User: The target is a Sel1 repeat-containing protein from Pseudomonadota: MTLNHADSSHPISLNTAALLTGRSVRTWQRCIAEGQIPRLPDNRQQAAGALIPFEAVRPWIGRQDWLQEEVDLLVQADQGVAHAQAEIGAWFALAALQQAPQSLHSPSGGGGDIIPAFHFLSQAAEQGEADAMHWLGLLYLAGFGEGDGHALALMWIARAAAHGHVIAKVQLEGLLPGGEAVQG

The starting design is an 89-residue minibinder: MSESRPFRFFSDEEYEQLLSIAEEIFEKVKEIYENNPEFTESDFFKEAEKLAEEFFDSDPDFRERFSKYASKGFIIRKIMRLIYILYFN

Modelled complex:
């Protein structure tokens, strides 16, 4: 494997590399120690973790159809930017759901896309992103995740509606007994 | 804008415009789907994407407004996520 020479425009954390590839943080640390990939400068305020170029990780990610915007969003999402987490999480969620209609309960149907989807959507929802709350609801409706899927889906859709999500509001209005005029 | 907040891709007005476009495309493909029993779910989304691309290519005011923030491919993916939501609701 030939590593890219320090494409420093797209640094990602080892945790995100592990999340996207299923290769452990320890595996990525070993790649750095053995000189297989470069460690990029870490000027983030969080705990001092190694940053590595996205392009060094890309060959190990199952998903190969990255647009430049999605790479940029991934870097921002890795930094905790809420809207970027919502956007990249939704991108992964759709991929999982489109595989899912054929095998909704199969790990291969939702595969490696469902794990990053839940991760980023959960982070975005915690920061108040209504779009992320709505996508979490859709994932639970589709049977992903643990627990009572229908109850969790309703909870997340209601939270999205409470945060102003237009489509979630319509969905919630359809669930209220006897009164389309009551929903505000 | 300033460095205090990340740039949002789309305003609320732009988001509603994307939703309106998604609804129009959804209804057109739904009509084809209902009249064609061999039309699979995969066929539905393939046709929807084709129509989204044709809309993008045919409307220069839409292209100019939205392309200042994102590529065609990214905009089409955003429309397709909205169409997915409409399909499974």
């Amino acid at each position: 494997m030939t590593l890219n020479h320090a494409d420093s425009s797209h640094p990602i954390s080892l945790n995100t590399a592990a999340l996207l590839t299923g290769r452990s943080v320890r595996t990525w640390q070993r790649c750095i120690a053995e000189g297989q990939i470069p460690r990029l400068p870490d000027n983030r305020q969080q705990a001092a973790g190694a940053l590595i170029p996205f392009e060094a990780v890309r060959p190990w990610i199952g998903r190969q159809d990255w647009l430049q915007e999605e790479v940029d969003l991934l870097v921002q999402a890795d930094q905790g930017v809420a809207h970027a987490q919502a956007e990249i999480g939704a991108w992964f969620a759709l991929a999982a759901l489109q595989q899912a209609p054929q095998s909704l309960h199969s790990p291969s149907g939702g595969g490696g896309d469902i794990i990053p989807a839940f991760h980023f959507l959960s982070q975005a929802a915690e920061q108040g992103e209504a779009d992320a709350m709505h996508w979490l609801g859709l994932l639970y409706l589709a049977g992903f995740g643990e627990g009572d899927g229908h109850a969790l889906a309703l909870m997340w859709i209601a939270r999205a509606a409470a945060h102003g999500h237009v489509i979630a509001k319509v969905q919630l209005e359809g669930l209220l007994p006897g009164g389309e005029a009551v929903q505000g | 804008m300033s460095e205090s907040r990340p740039f949002r891709f789309f305003s609320d007005e732009e988001y509603e415009q994307l939703l309106s476009i998604a609804e129009e495309i959804f209804e057109k493909v739904k009509e084809i789907y209902e009249n064609n029993p061999e039309f699979t779910e995969s066929d539905f989304f393939k046709e929807a994407e084709k129509l989204a691309e044709e809309f993008f290519d045919s409307d220069p005011d839409f292209r100019e407004r939205f392309s200042k923030y994102a590529s065609k491919g990214f905009i089409i993916r955003k429309i397709m996520r909205l169409i997915y939501i409409l399909y499974f609701n």

Where do they meet?

Expert: The binder's fourth helix lies across the target's acidic Asp65, Glu69, Glu70 and Glu87, and its hydrophobic Leu73, Leu94, Trp135 and Ile167. Binder loop residues Phe7, Phe9 and Ser71 also make contact. All structures and binding outcomes here are computational estimates, not measurements.

User: With that design as the baseline, what do the binder mutations Phe9→Leu and Asn89→Leu do?

Expert: Predicted binding is essentially unchanged. Leu9 loses the ring's contact with target Leu73, while Leu89 settles against target Ile167 and Gln171, and binder Phe88 reaches target Leu138. These changes may offset each other, and neither mutation is kept.

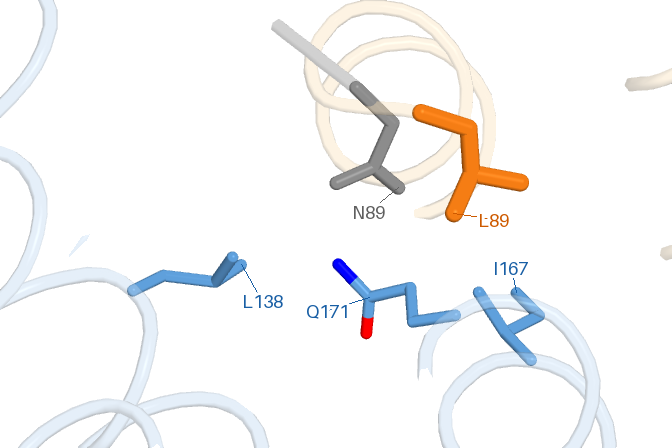
Asn89→Leu beside target Leu138, Ile167 and Gln171, with the old side chain gray, the new one orange and target residues blue. Here and below, any dashes link polar atoms that lie close in one sampled model; some don't hold up in repeat predictions, and the text doesn't count them.

User: What about Phe9→Tyr, Arg77→Gln and Arg81→Leu?

Expert: The modelled interaction gets much weaker, and the binder shifts. Arg77's salt bridges to target Asp65 and Glu70 disappear, as does Arg81's to target Glu87. Tyr9 and Gln77 form hydrogen bonds and Leu81 preserves the packing, but these apparently cannot replace charge pairing.

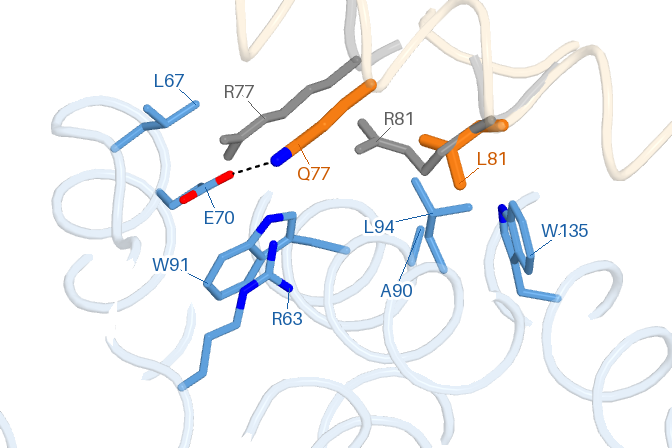
Arg77→Gln and Arg81→Leu among target Glu70, Trp91, Leu94 and Trp135.

User: And Pro6→Gly with Asn89→Ala?

Expert: This pair is predicted to be neutral, so the baseline stays. Pro6 has no stable partner, and glycine only grazes target Ala130 and Asp131. Binder position 89 remains marginal to the interface.

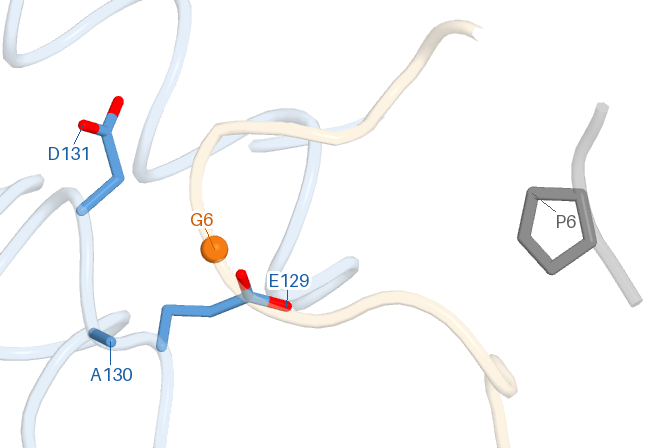
Pro6→Gly near target Ala130 and Asp131, with the old binder overlaid on the new pose.

User: How do Glu41→Met, Phe74→Ile and Arg77→Phe fare?

Expert: They are predicted to be very harmful. No reliable placement emerges, so the new contacts are unknown. Glu41 has no steady contact to lose, making the likelier causes the removal of Arg77's charge and of Phe74's ring, which rests on target Glu69 and Leu73.

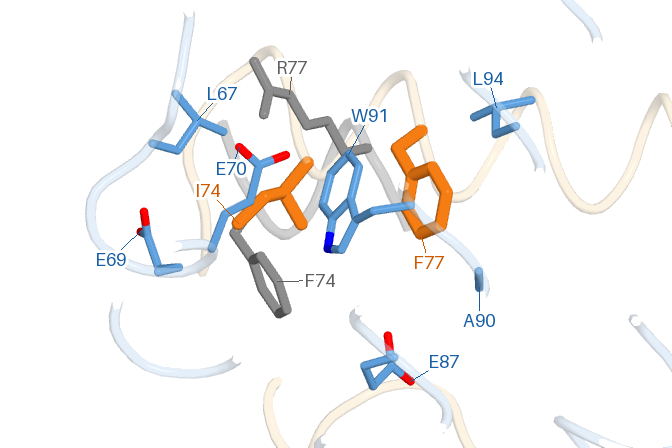
Arg77→Phe and Phe74→Ile with target Leu67, Glu69 and Glu70.

User: What happens with Phe74→Tyr, Met80→Ser and Arg81→Lys?

Expert: Predicted binding is sharply reduced, and the pose moves. Yet Lys81 keeps the salt bridge to target Glu87, Tyr74 adds a hydrogen bond to it, and binder position 80 still just brushes target Leu94. The contacts do not explain the drop.

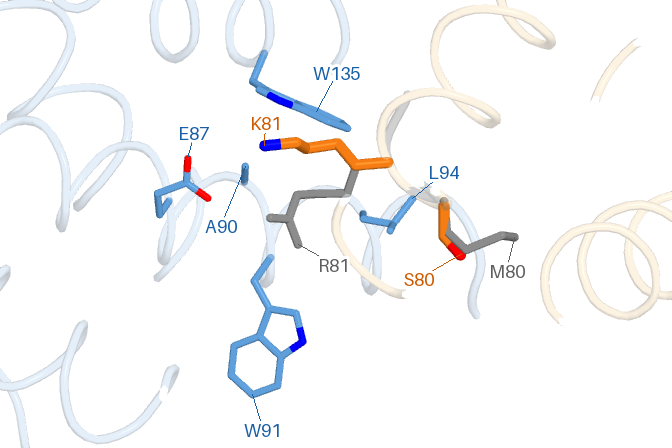
Arg81→Lys and Met80→Ser near target Glu87, Leu94 and Trp135.

User: How about Leu82→Phe, Tyr84→Pro and Phe88→Asp?

Expert: This variant is predicted to weaken binding greatly. Pro84 keeps tyrosine's contacts with target Leu94 and Leu97 but loses target Trp135, while binder positions 82 and 88 remain unengaged. Losing the aromatic surface may matter, and proline, lacking a backbone NH, may distort the helix.

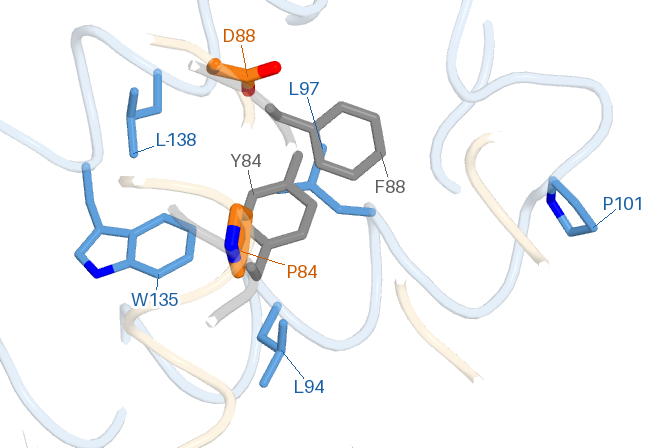
Tyr84→Pro and Phe88→Asp beside target Leu94, Leu97, Trp135 and Leu138.

User: And Phe74→Val, Arg77→Lys and Tyr84→Asn?

Expert: Together they are predicted to be strongly deleterious, with no trustworthy bound arrangement. Two rings that cover target leucines are gone, and lysine keeps arginine's charge without its forked hydrogen-bonding group. Any of these could contribute.

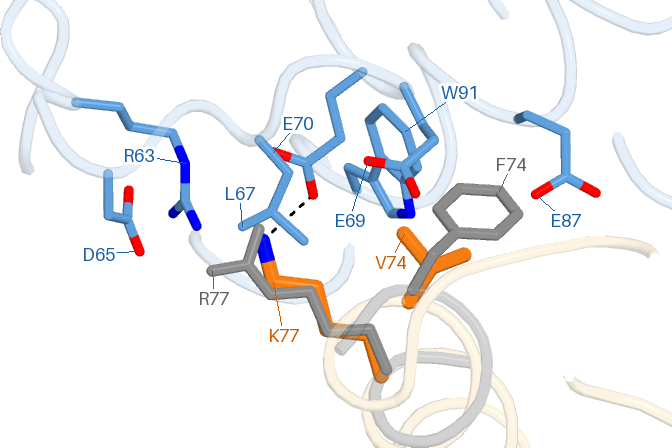
Arg77→Lys and Phe74→Val with target Asp65, Glu69 and Glu70.

User: What do Leu19→Phe, Leu82→Ile and Asn89→Ser do?

Expert: They are predicted to be harmless, but are not carried forward. Phe19 meets target Ile167 as leucine does, Ile82 stays unengaged, and Ser89 rests against target Gln171. Binder Tyr84 trades packing with target Leu97 and Trp135 for a hydrogen bond to target Gln98.

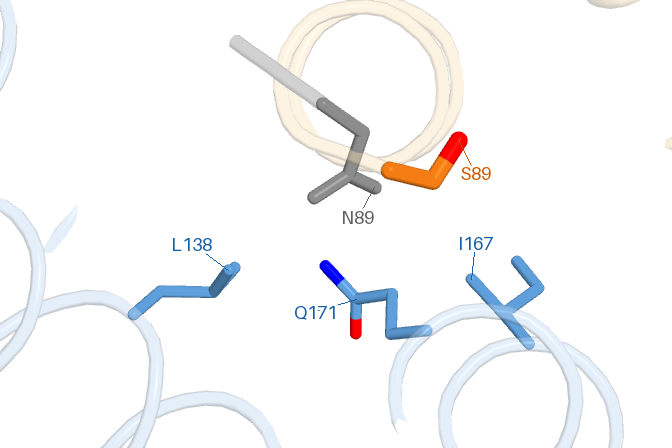
Asn89→Ser near target Leu138, Ile167 and Gln171.

User: What of Ser71→Leu, Tyr84→Asp and Asn89→Met?

Expert: The modelled interaction gets far weaker, and the binder cannot be placed reliably. Leucine lacks the hydroxyl that Ser71 offers target Glu69, and aspartate puts a charge where Tyr84 meets hydrophobic residues. Both seem likelier causes than Met89, since that position tolerates other substitutions.

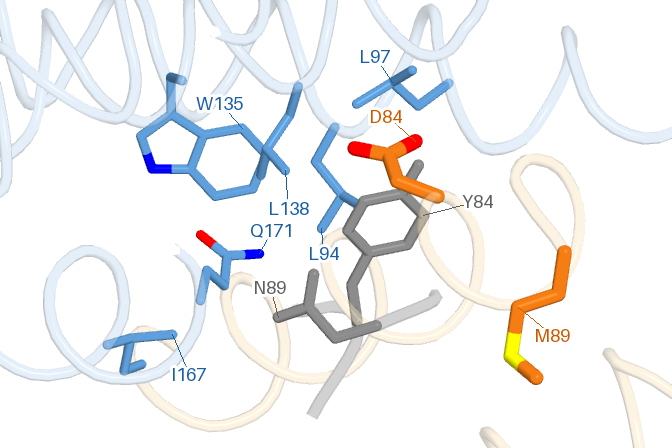
Tyr84→Asp and Asn89→Met near target Leu94, Trp135 and Ile167, with the variant overlaid on the earlier pose.

User: And Glu41→Ser with Ser71→Asn?

Expert: Predicted binding is greatly reduced. Binder position 41 still has no stable partner, and Asn71 retains serine's hydrogen bonding to target Glu69 while adding contact with target Leu67. The binder shifts, but the contacts give no clear explanation.

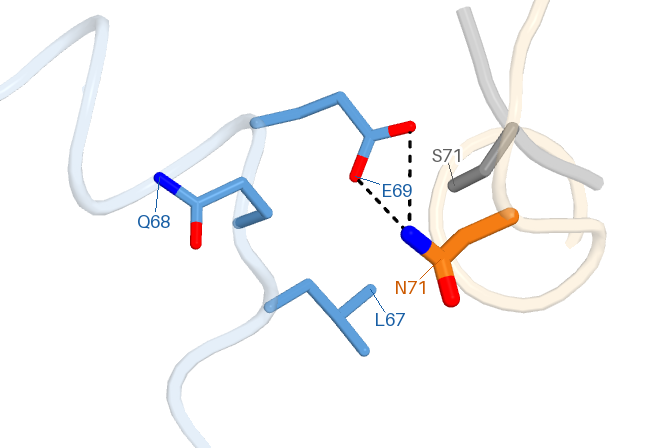
Ser71→Asn beside target Leu67, Gln68 and Glu69.

User: How do Tyr69→Asn and Gly73→Glu fare?

Expert: They are predicted to strengthen binding, and both enter the baseline. Where Gly73 hardly reaches target Leu67, Glu73 lies against it. Binder Phe74 now meets that leucine too, and binder Arg8 hydrogen-bonds to target His83. Glutamate may supply packing surface and steady the helix better than glycine, though Asn69, without a stable contact, could help indirectly.

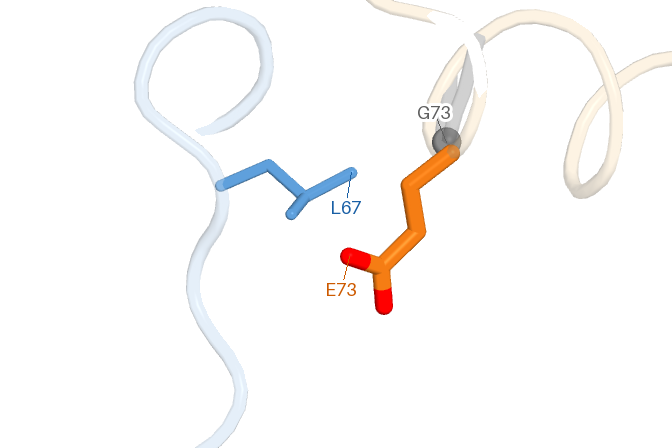
Gly73→Glu next to target Leu67.

User: From that baseline, what about Arg8→Gln, Glu73→Asp and Phe74→Ser?

Expert: The combination is predicted to be highly deleterious. Gln8 and Asp73 keep their partners, but Ser74 replaces packing across target Leu67, Glu69, Glu70 and Leu73 with a hydrogen bond to target Glu69. The pose changes, and binder Phe9 loses its packing. New salt bridges elsewhere apparently cannot make up for that lost surface.

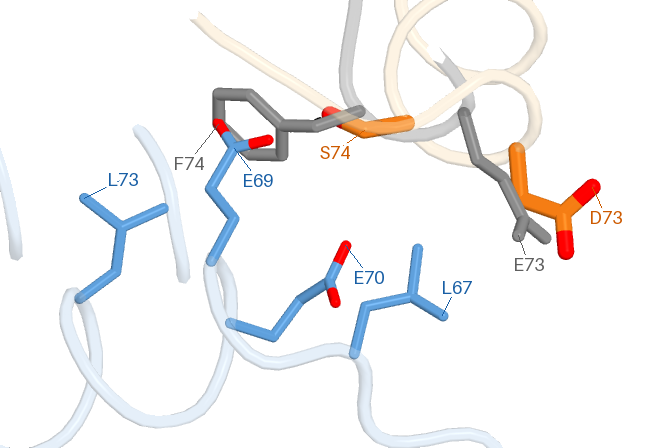
Phe74→Ser and Glu73→Asp among target Leu67, Glu69, Glu70 and Leu73.

User: And Phe74→Ile with Arg81→Trp?

Expert: These mutations are predicted to weaken binding severely, leaving no dependable pose. Isoleucine lacks Phe74's flat ring, and bulky, neutral tryptophan cannot form Arg81's salt bridge to target Glu87. Either could be responsible.

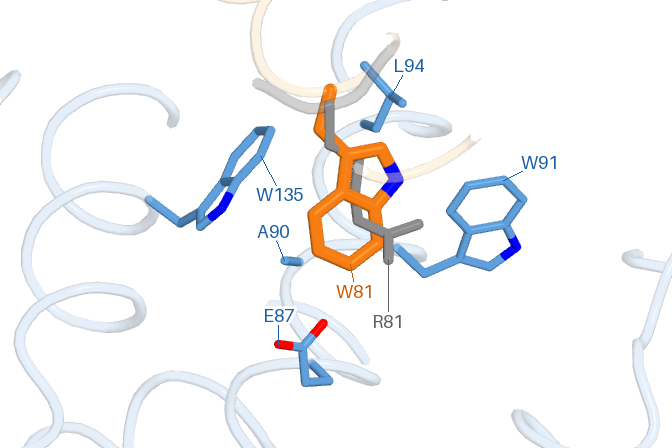
Arg81→Trp with target Glu87, Ala90, Trp91 and Trp135.

User: What happens with Arg77→Met and Phe88→Val?

Expert: The modelled interaction gets weaker. Met77 touches target Trp91 but gives up the salt bridges to target Asp65 and Glu70. Val88 scarcely reaches target Leu138, which Phe88 contacts in this baseline. Both losses plausibly count.

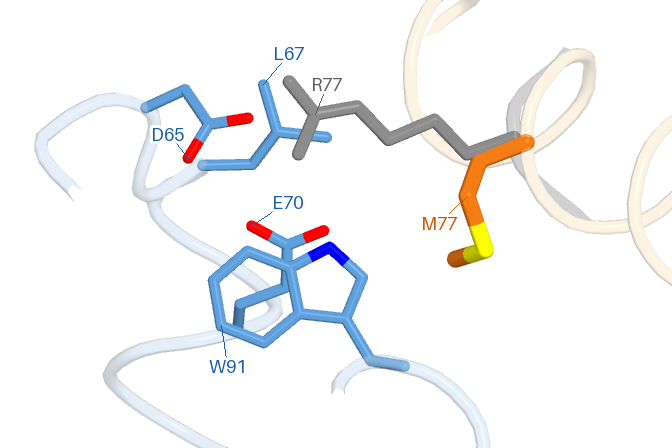
Arg77→Met near target Asp65, Leu67, Glu70 and Trp91.

User: How about Phe9→Ser, Ser71→Ala and Phe88→Ser?

Expert: This variant is predicted to be very harmful, and its placement is uncertain. It removes the rings that meet target Leu73 and Leu138, plus the hydroxyl that bonds to target Glu69, perhaps loosening both ends of the interface.

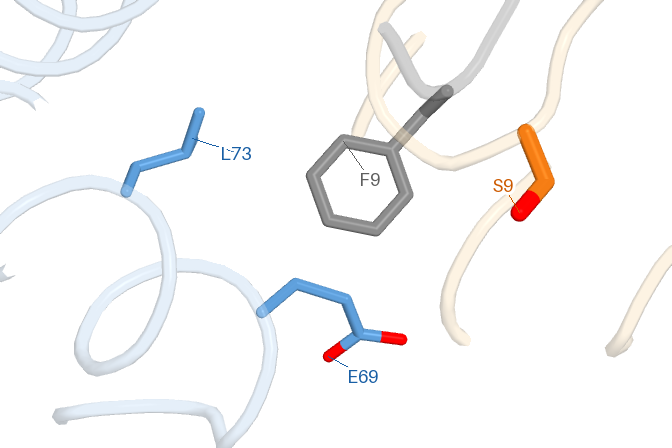
Phe9→Ser near target Glu69 and Leu73, with the variant overlaid on the earlier pose.

User: What do Leu19→Phe, Arg63→Lys and Ile85→Pro do?

Expert: Predicted binding is improved, and all three join the baseline. Pro85 keeps isoleucine's contacts with target His134, Trp135 and Ile167 and adds target Leu138. Phe19 sits against target Ile167, which Leu19 only grazes in the preceding baseline, and binder Leu86 joins it. Binder Arg81 exchanges target Leu94 and Trp135 for Trp91, while Lys63 has no stable partner.

Proline may be tolerated this near the helix's end. However, no variant isolates it, and Phe19 also appears in a neutral variant, so the credit remains unassigned.

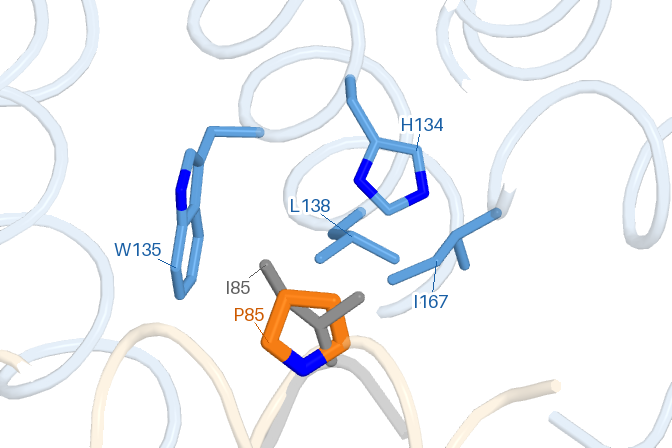
Ile85→Pro among target His134, Trp135, Leu138 and Ile167.

User: Which design is best overall?

Expert: The one carrying Leu19→Phe, Arg63→Lys, Tyr69→Asn, Gly73→Glu and Ile85→Pro. Its predicted binding is greatly improved over the start, and its interface is modelled with confidence.

Its sequence is: MSESRPFRFFSDEEYEQLFSIAEEIFEKVKEIYENNPEFTESDFFKEAEKLAEEFFDSDPDFKERFSKNASKEFIIRKIMRLIYPLYFN

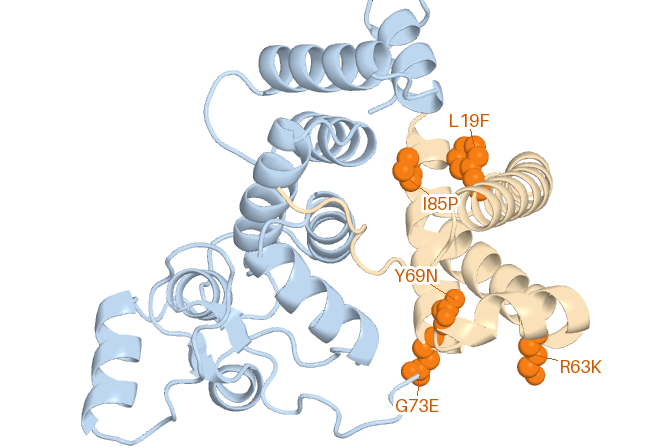
The final complex, with the target pale blue, the binder pale orange and side chains that differ from the start as orange spheres.

User: What does this target want from a binder?

Expert: The predictions favor positive binder residues facing the target's acids: Arg77 toward Asp65 and Glu70, and Lys78 and Arg81 toward Glu87. They also favor a small hydrogen-bonding Ser71 at target Glu69, and aromatic rings on the hydrophobic patches, with Phe74 over target Leu67 and Leu73, and Tyr84 over target Leu94, Leu97 and Trp135. The predicted gains accompany extra packing, from binder Glu73 at target Leu67 and from binder Phe19 and Pro85 around target Ile167.

They disfavor neutralizing those arginines, removing those rings or replacing Ser71, and even conservative swaps look risky there. Because every variant combines mutations, these preferences for individual positions remain inferences.